Q: Which surface of the target does this antibody Fv cover? The target is a putative pterin-4-alpha-carbinolamine dehydratase from Gammaproteobacteria, and the sequences are these.
Target: MSLSERQCRPCEGGTERLPVERARKLLRQLEDWRMDADGLEIKRTFRIEGFSRVLDFINRLAWLSHRQGHHPDFRVFPGGCVVRYSTHAIGGLSENDFICAARLDRLARD
Starting binder, heavy-chain and light-chain: VH: QVQLVQSGAEVKKPGASVKVSCKASGYNILDDAMVWVRQAPGQGLEWMGDLLPKYNLTFYSENFKGRVTMTRDTSTSTVYMELSSLRSEDTAVYYCARDVPHKWALSHWGQGTLVTVSS VL: DIQMTQSPSSLSASVGDRVTITCQASQDVDRDLSWYQQKPGKAPKLLIYYANRLEDGVPSRFSGSGSGQDYTLTISSLQPEDFATYYCLQTVEPSMTFGQGTKLEIK

Predicted starting complex, target first:
Amino acid sequence: MSLSERQCRPCEGGTERLPVERARKLLRQLEDWRMDADGLEIKRTFRIEGFSRVLDFINRLAWLSHRQGHHPDFRVFPGGCVVRYSTHAIGGLSENDFICAARLDRLARD
Amino acid sequence: QVQLVQSGAEVKKPGASVKVSCKASGYNILDDAMVWVRQAPGQGLEWMGDLLPKYNLTFYSENFKGRVTMTRDTSTSTVYMELSSLRSEDTAVYYCARDVPHKWALSHWGQGTLVTVSS
Amino acid sequence: DIQMTQSPSSLSASVGDRVTITCQASQDVDRDLSWYQQKPGKAPKLLIYYANRLEDGVPSRFSGSGSGQDYTLTISSLQPEDFATYYCLQTVEPSMTFGQGTKLEIK
Repeated sequence: MSLSERQCRPCEGGTERLPVERARKLLRQLEDWRMDADGLEIKRTFRIEGFSRVLDFINRLAWLSHRQGHHPDFRVFPGGCVVRYSTHAIGGLSENDFICAARLDRLARD
Repeated sequence: QVQLVQSGAEVKKPGASVKVSCKASGYNILDDAMVWVRQAPGQGLEWMGDLLPKYNLTFYSENFKGRVTMTRDTSTSTVYMELSSLRSEDTAVYYCARDVPHKWALSHWGQGTLVTVSS
Repeated sequence: DIQMTQSPSSLSASVGDRVTITCQASQDVDRDLSWYQQKPGKAPKLLIYYANRLEDGVPSRFSGSGSGQDYTLTISSLQPEDFATYYCLQTVEPSMTFGQGTKLEIK
């Protein structure tokens, strides 16, 4: 089952951050996402022509975040948006971060 | 128990507007999206738009070209759909439906509101 | 927008028959596909969500399957109360799309 077909799950107490090797395996299923040196977040910069289209992207991101119950940190600028996924409850990466990244990539293609 | 109760049937003339209400009970409307769907007589279901009440954020079908507006009143747990510049082809039953997170599906539906547009 | 095409547009079947209805999307919908039953004069009723999960209170003779662009609703043993029109819906994007519907008539 591909990442984009999966749904995020609530993090329960006792959930641990992904081992780096597993995070790297999941990262290989994504394009244009980069993991930080410590393996604690993934980031992508979306370059979007037109500020109104940047705002539309933000609205679609809000839609996805609401339905997944998992929100990124992001920074908007006139030519795009930098999106960072991590799981604050565990201080690192969970499968949810990769699921949301894959689903966001789909929304960005349109 | 989740219920969606819509306002009653309406008869309108071409060029008028209609505002259909959908009162929700049994859940907090800020938790889920509300979707509007219509069905012309003898026809299939047509998506009109989504409202995410938590963000007051809307997505509209291009088929309505700015004629549709969706709003909410959190104090009364009610969402609204207003369709302006009515035409005879807007004659339909209009439904509200609850879009539940983690199901990604329309789990509960209002009873429907018939809007008839005639001269 | 993603186009959703149902097949067949209509069919007749006998009580006890196994019935299948298909829904084809113009692009992958990533299992964010649901099935609805609608009887005349009534609102649609959710049957299946996430391609293959049965909604509470729906008889177990209903099942869903599929992935990517191709999805199927199956009724394993048709009952008289199953005559209705069936719709699929994609919800993978904010712009949702219904299939055109399949009218099931009981012989």

A: It covers a face built mostly from helices. One helix offers Asn59, Arg60, Trp63, His66 and Arg67; another offers Arg103 and Arg106; the target's N-terminal stretch adds Met1, Ser4, Glu5 and Gln7. So the site has an aromatic and polar ridge, several positive charges, and a negative charge at Glu5. In the starting model, heavy-chain Leu52, Tyr55, Leu57, Phe59 and Trp104 cover the ridge, while light-chain Asp30, Asp32 and Tyr50 face the arginines and the N-terminal stretch. Antibody residues are numbered straight along each chain. Everything here, structures and outcomes alike, is computed: the verdicts come from a model's own scoring of the interface, not from a measurement.

Q: Would light-chain Asp30→Lys with light-chain Arg53→Gln make the binder better?

A: Probably not; the mutant is predicted to be worse than the starting design. Asp30, in CDR-L1, hydrogen-bonds to target Ser4 and forms a salt bridge with target Arg106, though it also sits near the like-charged Glu5. Lys30 keeps the Ser4 bond but loses the salt bridge, and its positive charge now lies against Arg106, which may be the cost. Arg53, in CDR-L2, only grazes target Gln7, and Gln53 makes no steady contact. The two mutations are not separated here.

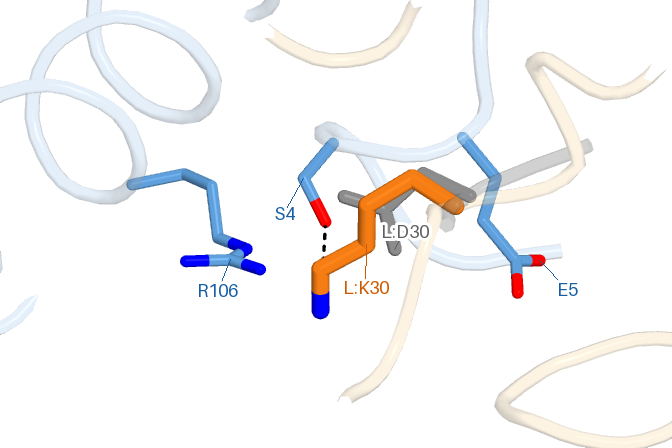
Light-chain Asp30→Lys near target Ser4, Glu5 and Arg106, with the old side chain gray, the new one orange and the target's residues blue. These views use one predicted model apiece and draw its polar contacts as dashes; the description keeps to bonds found in a majority of the models.

Q: Suppose light-chain Arg53→Asn were present alone. Would this binder become a poorer binder of the target?

A: No, the model expects it to be about as good as before, so the running best stays the starting design. Asn53 gives up the slight touch on target Gln7 and gains nothing steady. That fits a position at the rim of the interface, where the side chain has little to lose.

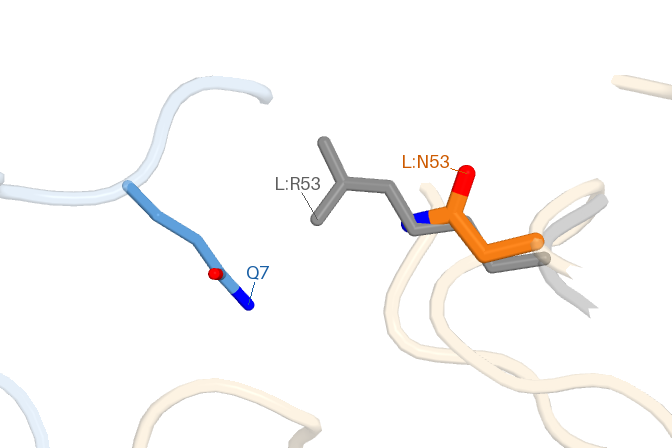
Light-chain Arg53→Asn beside target Gln7.

Q: Does binding survive heavy-chain Asp32→Met, heavy-chain Asp99→Tyr and light-chain Gln27→Ser together?

A: No, it is predicted to weaken greatly. In the running best, Asp99 in CDR-H3 forms a salt bridge with target Arg67, Gln27 in CDR-L1 hydrogen-bonds to target Arg106, and Asp32 in CDR-H1 lightly touches target His66. The model cannot place this mutant reliably, so its new contacts are unknown. Losing a negative charge opposite Arg67 is a plausible part of the harm, but the three mutations cannot be told apart.

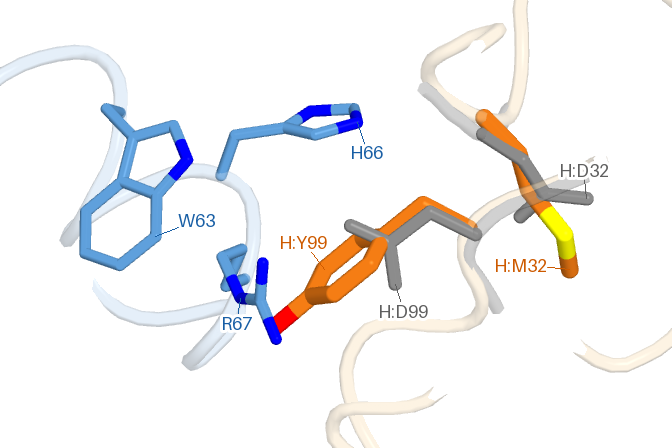
Heavy-chain Asp99→Tyr and Asp32→Met, laid onto the earlier design's pose, near target Trp63, His66 and Arg67.

Q: I need a binder at least as good as the running best. Does the variant with heavy-chain Tyr55→Asp, Phe59→Val and Trp104→Phe clear that bar?

A: No, it is predicted to fall short. Tyr55 and Phe59 are in CDR-H2, Trp104 in CDR-H3. Tyr55 lies against target His66 and hydrogen-bonds to His71; Asp55 has no steady contact. Phe59 covers target Asn59, Arg60 and Trp63; Val59 only brushes Asn59. Phe104 still covers Arg67 and Gln68 but leaves Trp63 and Arg103. The likely common thread is lost aromatic and nonpolar surface over the ridge, with no single mutation identified as the cause.

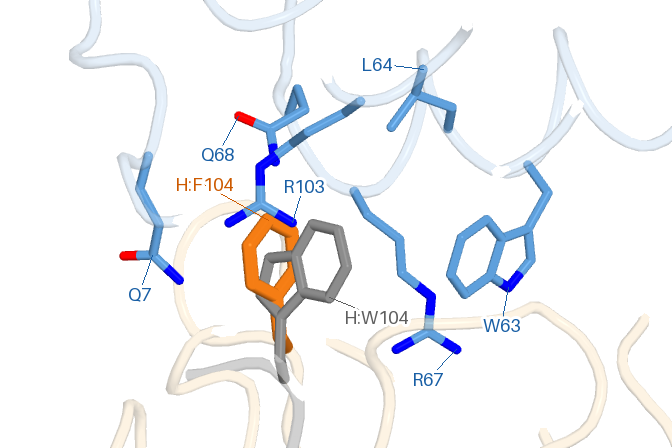
Heavy-chain Trp104→Phe among target Gln7, Trp63, Leu64, Arg67, Gln68 and Arg103.

Q: Does heavy-chain Ala33→Val with light-chain Asp30→Tyr make this binder a weaker binder of the target?

A: No, predicted binding is unchanged. Val33, in CDR-H1, touches target His66 and Arg67 only lightly, much as Ala33 touches His66. Tyr30 gives up the salt bridge to target Arg106 but hydrogen-bonds to Arg106 and Arg109 and still rests on Ser4 and Glu5. The new polar contacts may offset the lost charge pairing. The running best is still the starting design.

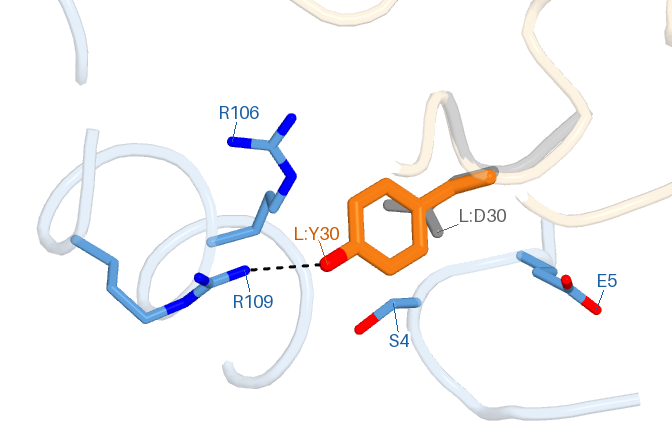
Light-chain Asp30→Tyr near target Ser4, Glu5, Arg106 and Arg109.

Q: Does light-chain Asp30→Asn, made alone, make the binder–target association less stable?

A: No, the association is predicted to become more stable, and Asn30 is carried forward. Asn30 still rests on target Ser4 and Glu5, and its side chain hydrogen-bonds to the backbone of Ser4. It gives up the salt bridge to Arg106 but also removes a negative charge close to Glu5. Relief of that repulsion is a reasonable inference, though not the whole story at this position: Tyr30 is neutral too, and its double mutant only breaks even.

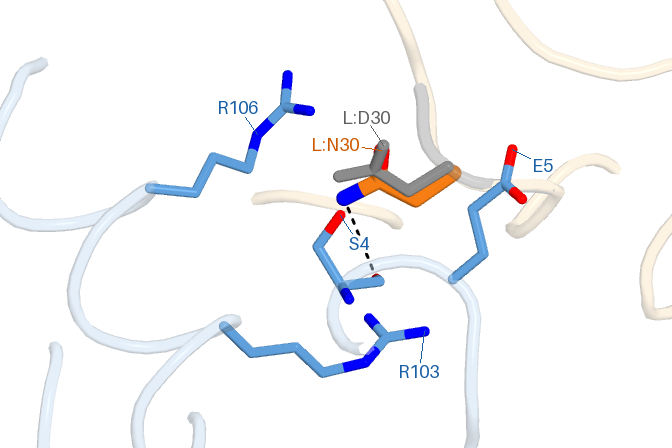
Light-chain Asp30→Asn near target Ser4, Glu5, Arg103 and Arg106.

Q: Would heavy-chain Tyr55→Phe, heavy-chain Pro101→Arg and light-chain Val92→Ser make the binder better?

A: Probably, yes; the triple mutant is predicted to beat the running best, and all three mutations are carried forward. Phe55 loses the hydrogen bond to target His71 but stays against His66 and adds Ala62, so a purely nonpolar ring seems acceptable here. Arg101, in CDR-H3, lies against target Arg67 as Pro101 did. Ser92, in CDR-L3, trades Val92's contact with Arg106 for light touches on Trp63 and Leu107. The contacts don't show which mutation brings the gain.

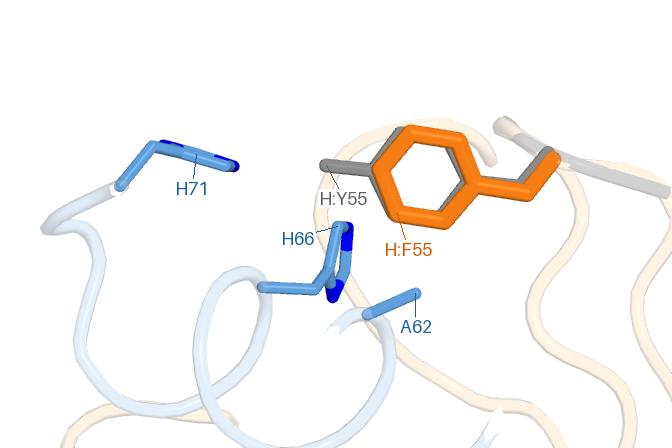
Heavy-chain Tyr55→Phe beside target Ala62, His66 and His71.

Q: Suppose light-chain Pro94→Thr were present. Would this binder become a poorer binder of the target?

A: Yes, a poorer one than the running best, by prediction. Pro94, in CDR-L3, lies across target Arg60 and Trp63. Thr94 keeps Trp63 but loses Arg60. Since this is a single mutation, the drop belongs to it, and swapping a nonpolar ring for a smaller-surfaced polar side chain is a likely reason.

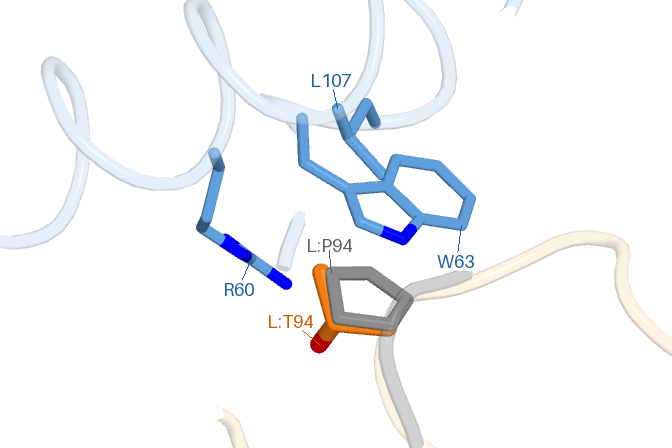
Light-chain Pro94→Thr near target Arg60, Trp63 and Leu107.

Q: Does binding survive heavy-chain Phe59→Leu with light-chain Asp28→Thr and Asp32→Leu intact?

A: No, it is predicted to weaken severely. Leu59 keeps target Trp63 but loses Asn59. In CDR-L1, Thr28 replaces a salt bridge to target Arg106 with a backbone hydrogen bond to the same residue. Leu32 lies against target Arg103, where Asp32 had formed a salt bridge. A nonpolar side chain cannot pair with that positive charge, which probably contributes, but the mutations come as a set.

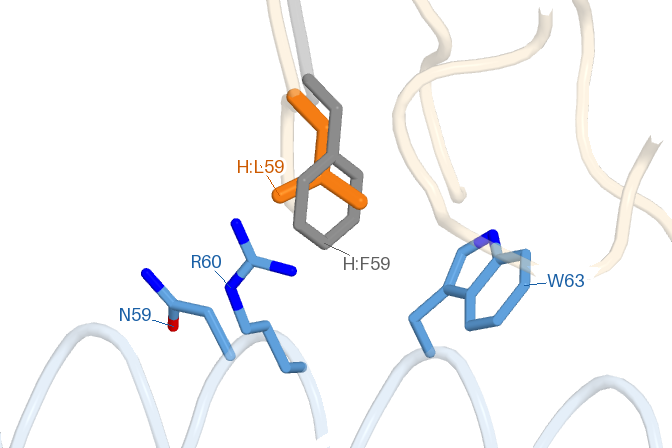
Heavy-chain Phe59→Leu near target Asn59, Arg60 and Trp63.

Q: I need a binder at least as good as the running best. Does the variant with heavy-chain Trp104→Met and light-chain Asp28→Thr clear that bar?

A: Yes, and it is predicted to surpass it; Met104 and Thr28 are both carried forward. Trp104 spans target Trp63, Leu64, Arg67 and Gln68, while Met104 keeps only Arg67. Asp28 pairs with Arg106 but sits close to Glu5; Thr28 removes that like charge and still holds Arg106 through its backbone. That relief may help, but the contacts do not explain why giving up so much of the tryptophan's surface is tolerated, and credit cannot be divided.

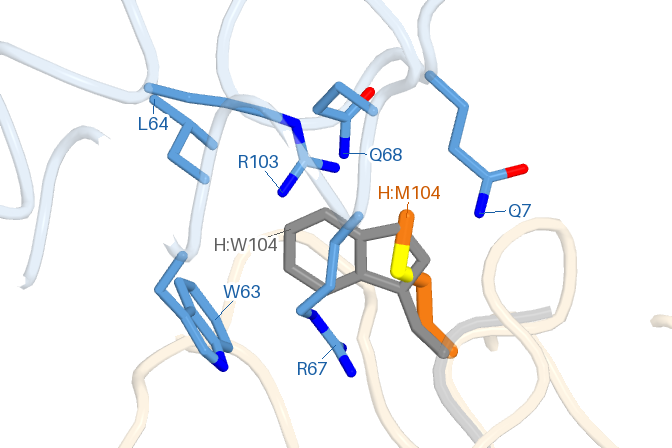
Heavy-chain Trp104→Met among target Gln7, Trp63, Leu64, Arg67, Gln68 and Arg103.

Q: Does light-chain Asp32→Trp make this binder a weaker binder of the target?

A: Yes, far weaker than the running best, by prediction. Asp32 forms a salt bridge with target Arg103. Trp32 instead spreads over Arg6, Gln7 and Arg103, and Tyr50's contact with Gln7 disappears. This mutation stands alone, so the loss is its own: more surface does not make up for the missing negative charge, and the bulk may disturb its neighbors.

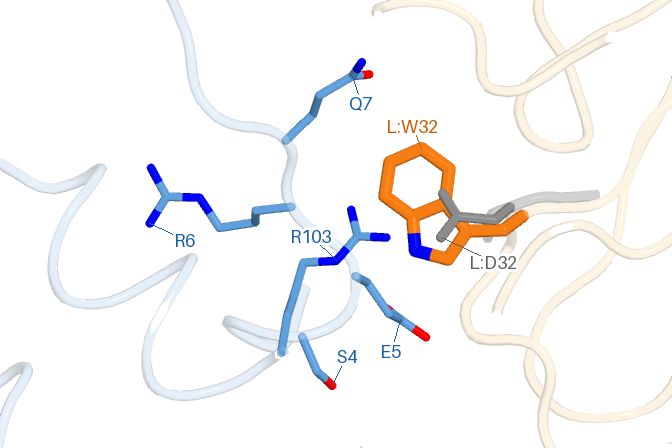
Light-chain Asp32→Trp near target Ser4, Glu5, Arg6, Gln7 and Arg103.

Q: Does the trio heavy-chain Leu30→Phe, light-chain Asp32→Asn and light-chain Tyr50→Ala make the binder–target association less stable?

A: Yes, the association is predicted to become much less stable. Phe30, in CDR-H1, loses a backbone hydrogen bond to target His66. Asn32 hydrogen-bonds to Gln7 and Arg103 but has no charge to pair with Arg103. Ala50, in CDR-L2, drops Tyr50's side-chain hydrogen bond to the backbone of Glu5 and only skims Gln7. Lost charge and lost side-chain reach are both plausible causes, and they are not separated.

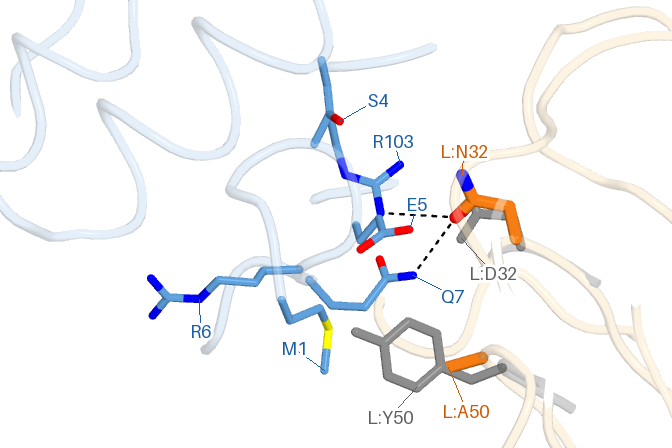
Light-chain Tyr50→Ala and Asp32→Asn near target Met1, Ser4, Glu5, Arg6, Gln7 and Arg103.

Q: Would heavy-chain Asp31→Glu make the binder better?

A: Probably not; it looks unchanged in the predictions, and the running best keeps Asp31. This CDR-H1 residue makes slight contact with target His66; with Glu31, its backbone hydrogen-bonds there. The charge is the same and the side chain only a little longer, which fits a neutral result.

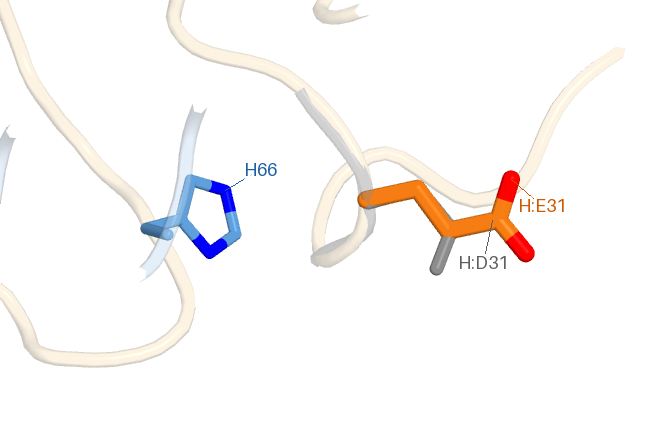
Heavy-chain Asp31→Glu beside target His66.

Q: Suppose light-chain Thr91→Phe were present. Would this binder become a poorer binder of the target?

A: Yes, a poorer one, according to the model. In CDR-L3, Thr91 makes a backbone hydrogen bond to target Arg67. Phe91 loses it and lies against Trp63 and Arg67 instead, while heavy-chain Lys54 loses its contact with His66. The larger ring probably crowds a spot that suits a small residue.

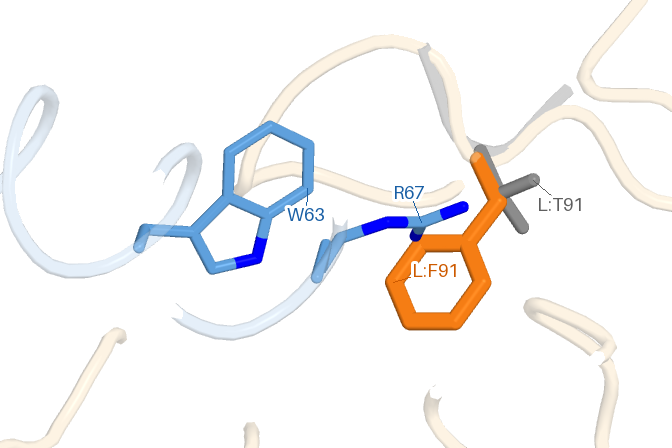
Light-chain Thr91→Phe near target Trp63 and Arg67.

Q: Does binding survive light-chain Arg31→Gly and Ser92→Thr intact?

A: No, it is predicted to weaken. Arg31, in CDR-L1, lies along target Met1 and Glu5; Gly31 has no side chain and no steady contact. Thr92 stays at the margin, lightly touching Trp63, Arg106 and Leu107. Losing a positive residue beside Glu5 is the more visible change, though the pair was not split.

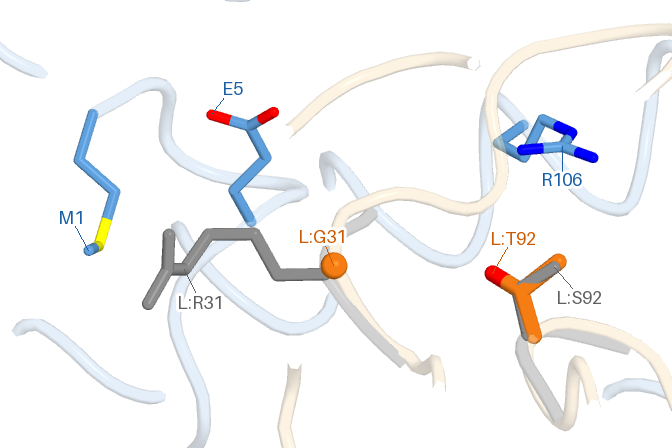
Light-chain Ser92→Thr and Arg31→Gly near target Met1, Glu5 and Arg106.

Q: I need a binder at least as good as the running best. Does the variant with heavy-chain Leu57→Ile, heavy-chain Arg101→Tyr and light-chain Tyr50→Phe clear that bar?

A: No, it is expected to fall short. Ile57, in CDR-H2, still rests on target Asn59. Tyr101 loses Arg101's hydrogen bond to the backbone of His66. Phe50 keeps Gln7 but, lacking a hydroxyl, cannot keep the bond to the backbone of Glu5. The lost polar contacts are the likelier reason, without saying which matters more.

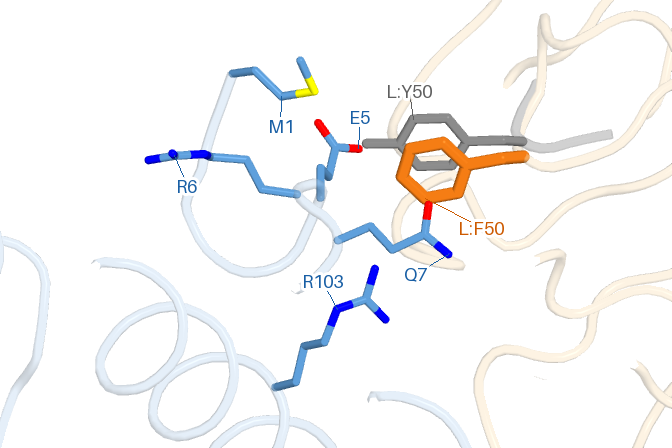
Light-chain Tyr50→Phe near target Met1, Glu5, Arg6, Gln7 and Arg103.

Q: Does the set heavy-chain Leu52→Met, Leu57→Phe and Phe59→Ile make this binder a weaker binder of the target?

A: Yes, far weaker, by prediction. All three sit in CDR-H2. Met52 still covers target Trp63 and His66, and Phe57 still covers Asn59. Ile59 keeps Trp63 but loses Asn59, and Lys54 nearby loses His66. These modest changes don't fully explain so large a drop; altered side-chain shapes across one loop may fit the ridge less well.

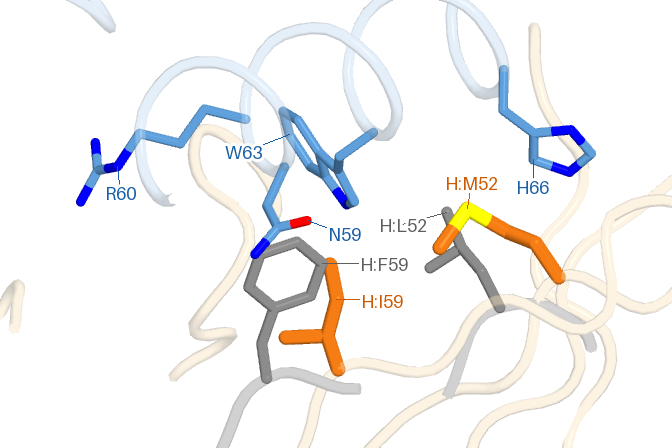
Heavy-chain Leu52→Met and Phe59→Ile near target Asn59, Arg60, Trp63 and His66.

Q: Does heavy-chain Lys54→Arg with light-chain Tyr50→Glu and Glu93→Ser make the binder–target association less stable?

A: Yes, much less stable, in the model's estimate. Arg54, in CDR-H2, only skims target His66, which Lys54 covers more fully. Glu50 still touches Gln7 but loses the hydrogen bond to the backbone of Glu5 and brings a negative charge toward that acidic residue, a likely penalty. Ser93, in CDR-L3, removes a like charge near target Asp110, yet that does not rescue the set.

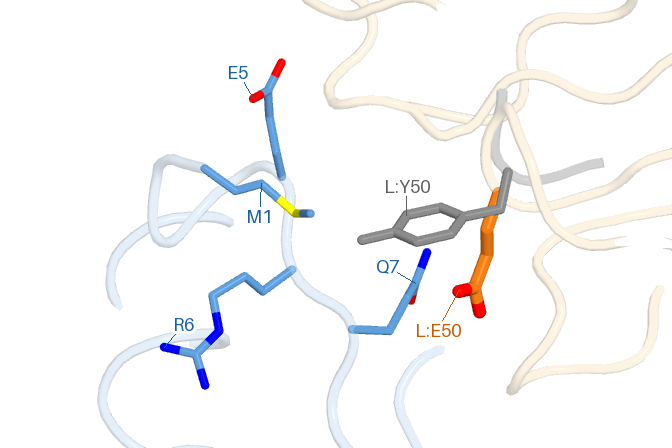
Light-chain Tyr50→Glu near target Met1, Glu5, Arg6 and Gln7.

Q: Which design is the overall best, then?

A: It is the one with heavy-chain Phe55, Arg101 and Met104, and light-chain Thr28, Asn30 and Ser92. It is predicted to be far better than the start, with a confidently modelled interface. Whether it truly binds is unknown.
Final binder, heavy-chain and light-chain: VH: QVQLVQSGAEVKKPGASVKVSCKASGYNILDDAMVWVRQAPGQGLEWMGDLLPKFNLTFYSENFKGRVTMTRDTSTSTVYMELSSLRSEDTAVYYCARDVRHKMALSHWGQGTLVTVSS VL: DIQMTQSPSSLSASVGDRVTITCQASQTVNRDLSWYQQKPGKAPKLLIYYANRLEDGVPSRFSGSGSGQDYTLTISSLQPEDFATYYCLQTSEPSMTFGQGTKLEIK

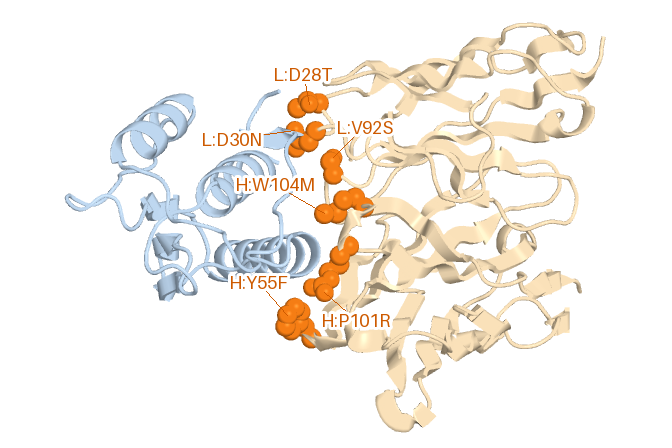
The whole final complex, with the target pale blue, the binder pale orange, and the side chains that differ from the start shown as orange spheres.

Q: What does this target want from a binder?

A: Over the ridge of target Asn59, Trp63 and His66, the predictions favor nonpolar side chains from CDR-H2: Leu52, Phe55, Leu57 and Phe59. Val, Leu and Ile at position 59 all appear in losing sets, so keeping the aromatic ring there is sensible, though never tested alone. Light-chain Pro94 supports the same ridge, and its single mutation to Thr costs binding.

Toward the target's arginines, they favor well-placed negative charge. Light-chain Asp32, opposite Arg103, has the clearest case: Trp alone does great harm, and Leu and Asn both appear in heavily losing sets. Heavy-chain Asp99, opposite Arg67, is probably worth keeping too, on thinner evidence.

Around target Glu5, they favor neutral or positive partners. Light-chain Asn30 helps by itself, Thr28 belongs to an improved pair, and Arg31 is best left in place. Tyr50 needs both its ring and its hydroxyl as far as the sets suggest: Ala, Phe and Glu there all accompany losses.

Small residues suit tight spots such as light-chain Thr91, where Phe does worse. Heavy-chain 104 accepts Met, for reasons the contacts leave open. Light-chain 53 and heavy-chain 31 tolerate the single mutations tried, so they offer little leverage. Avoid negative charge beside Glu5, uncharged replacements opposite Arg103, and bulk added merely to gain contact.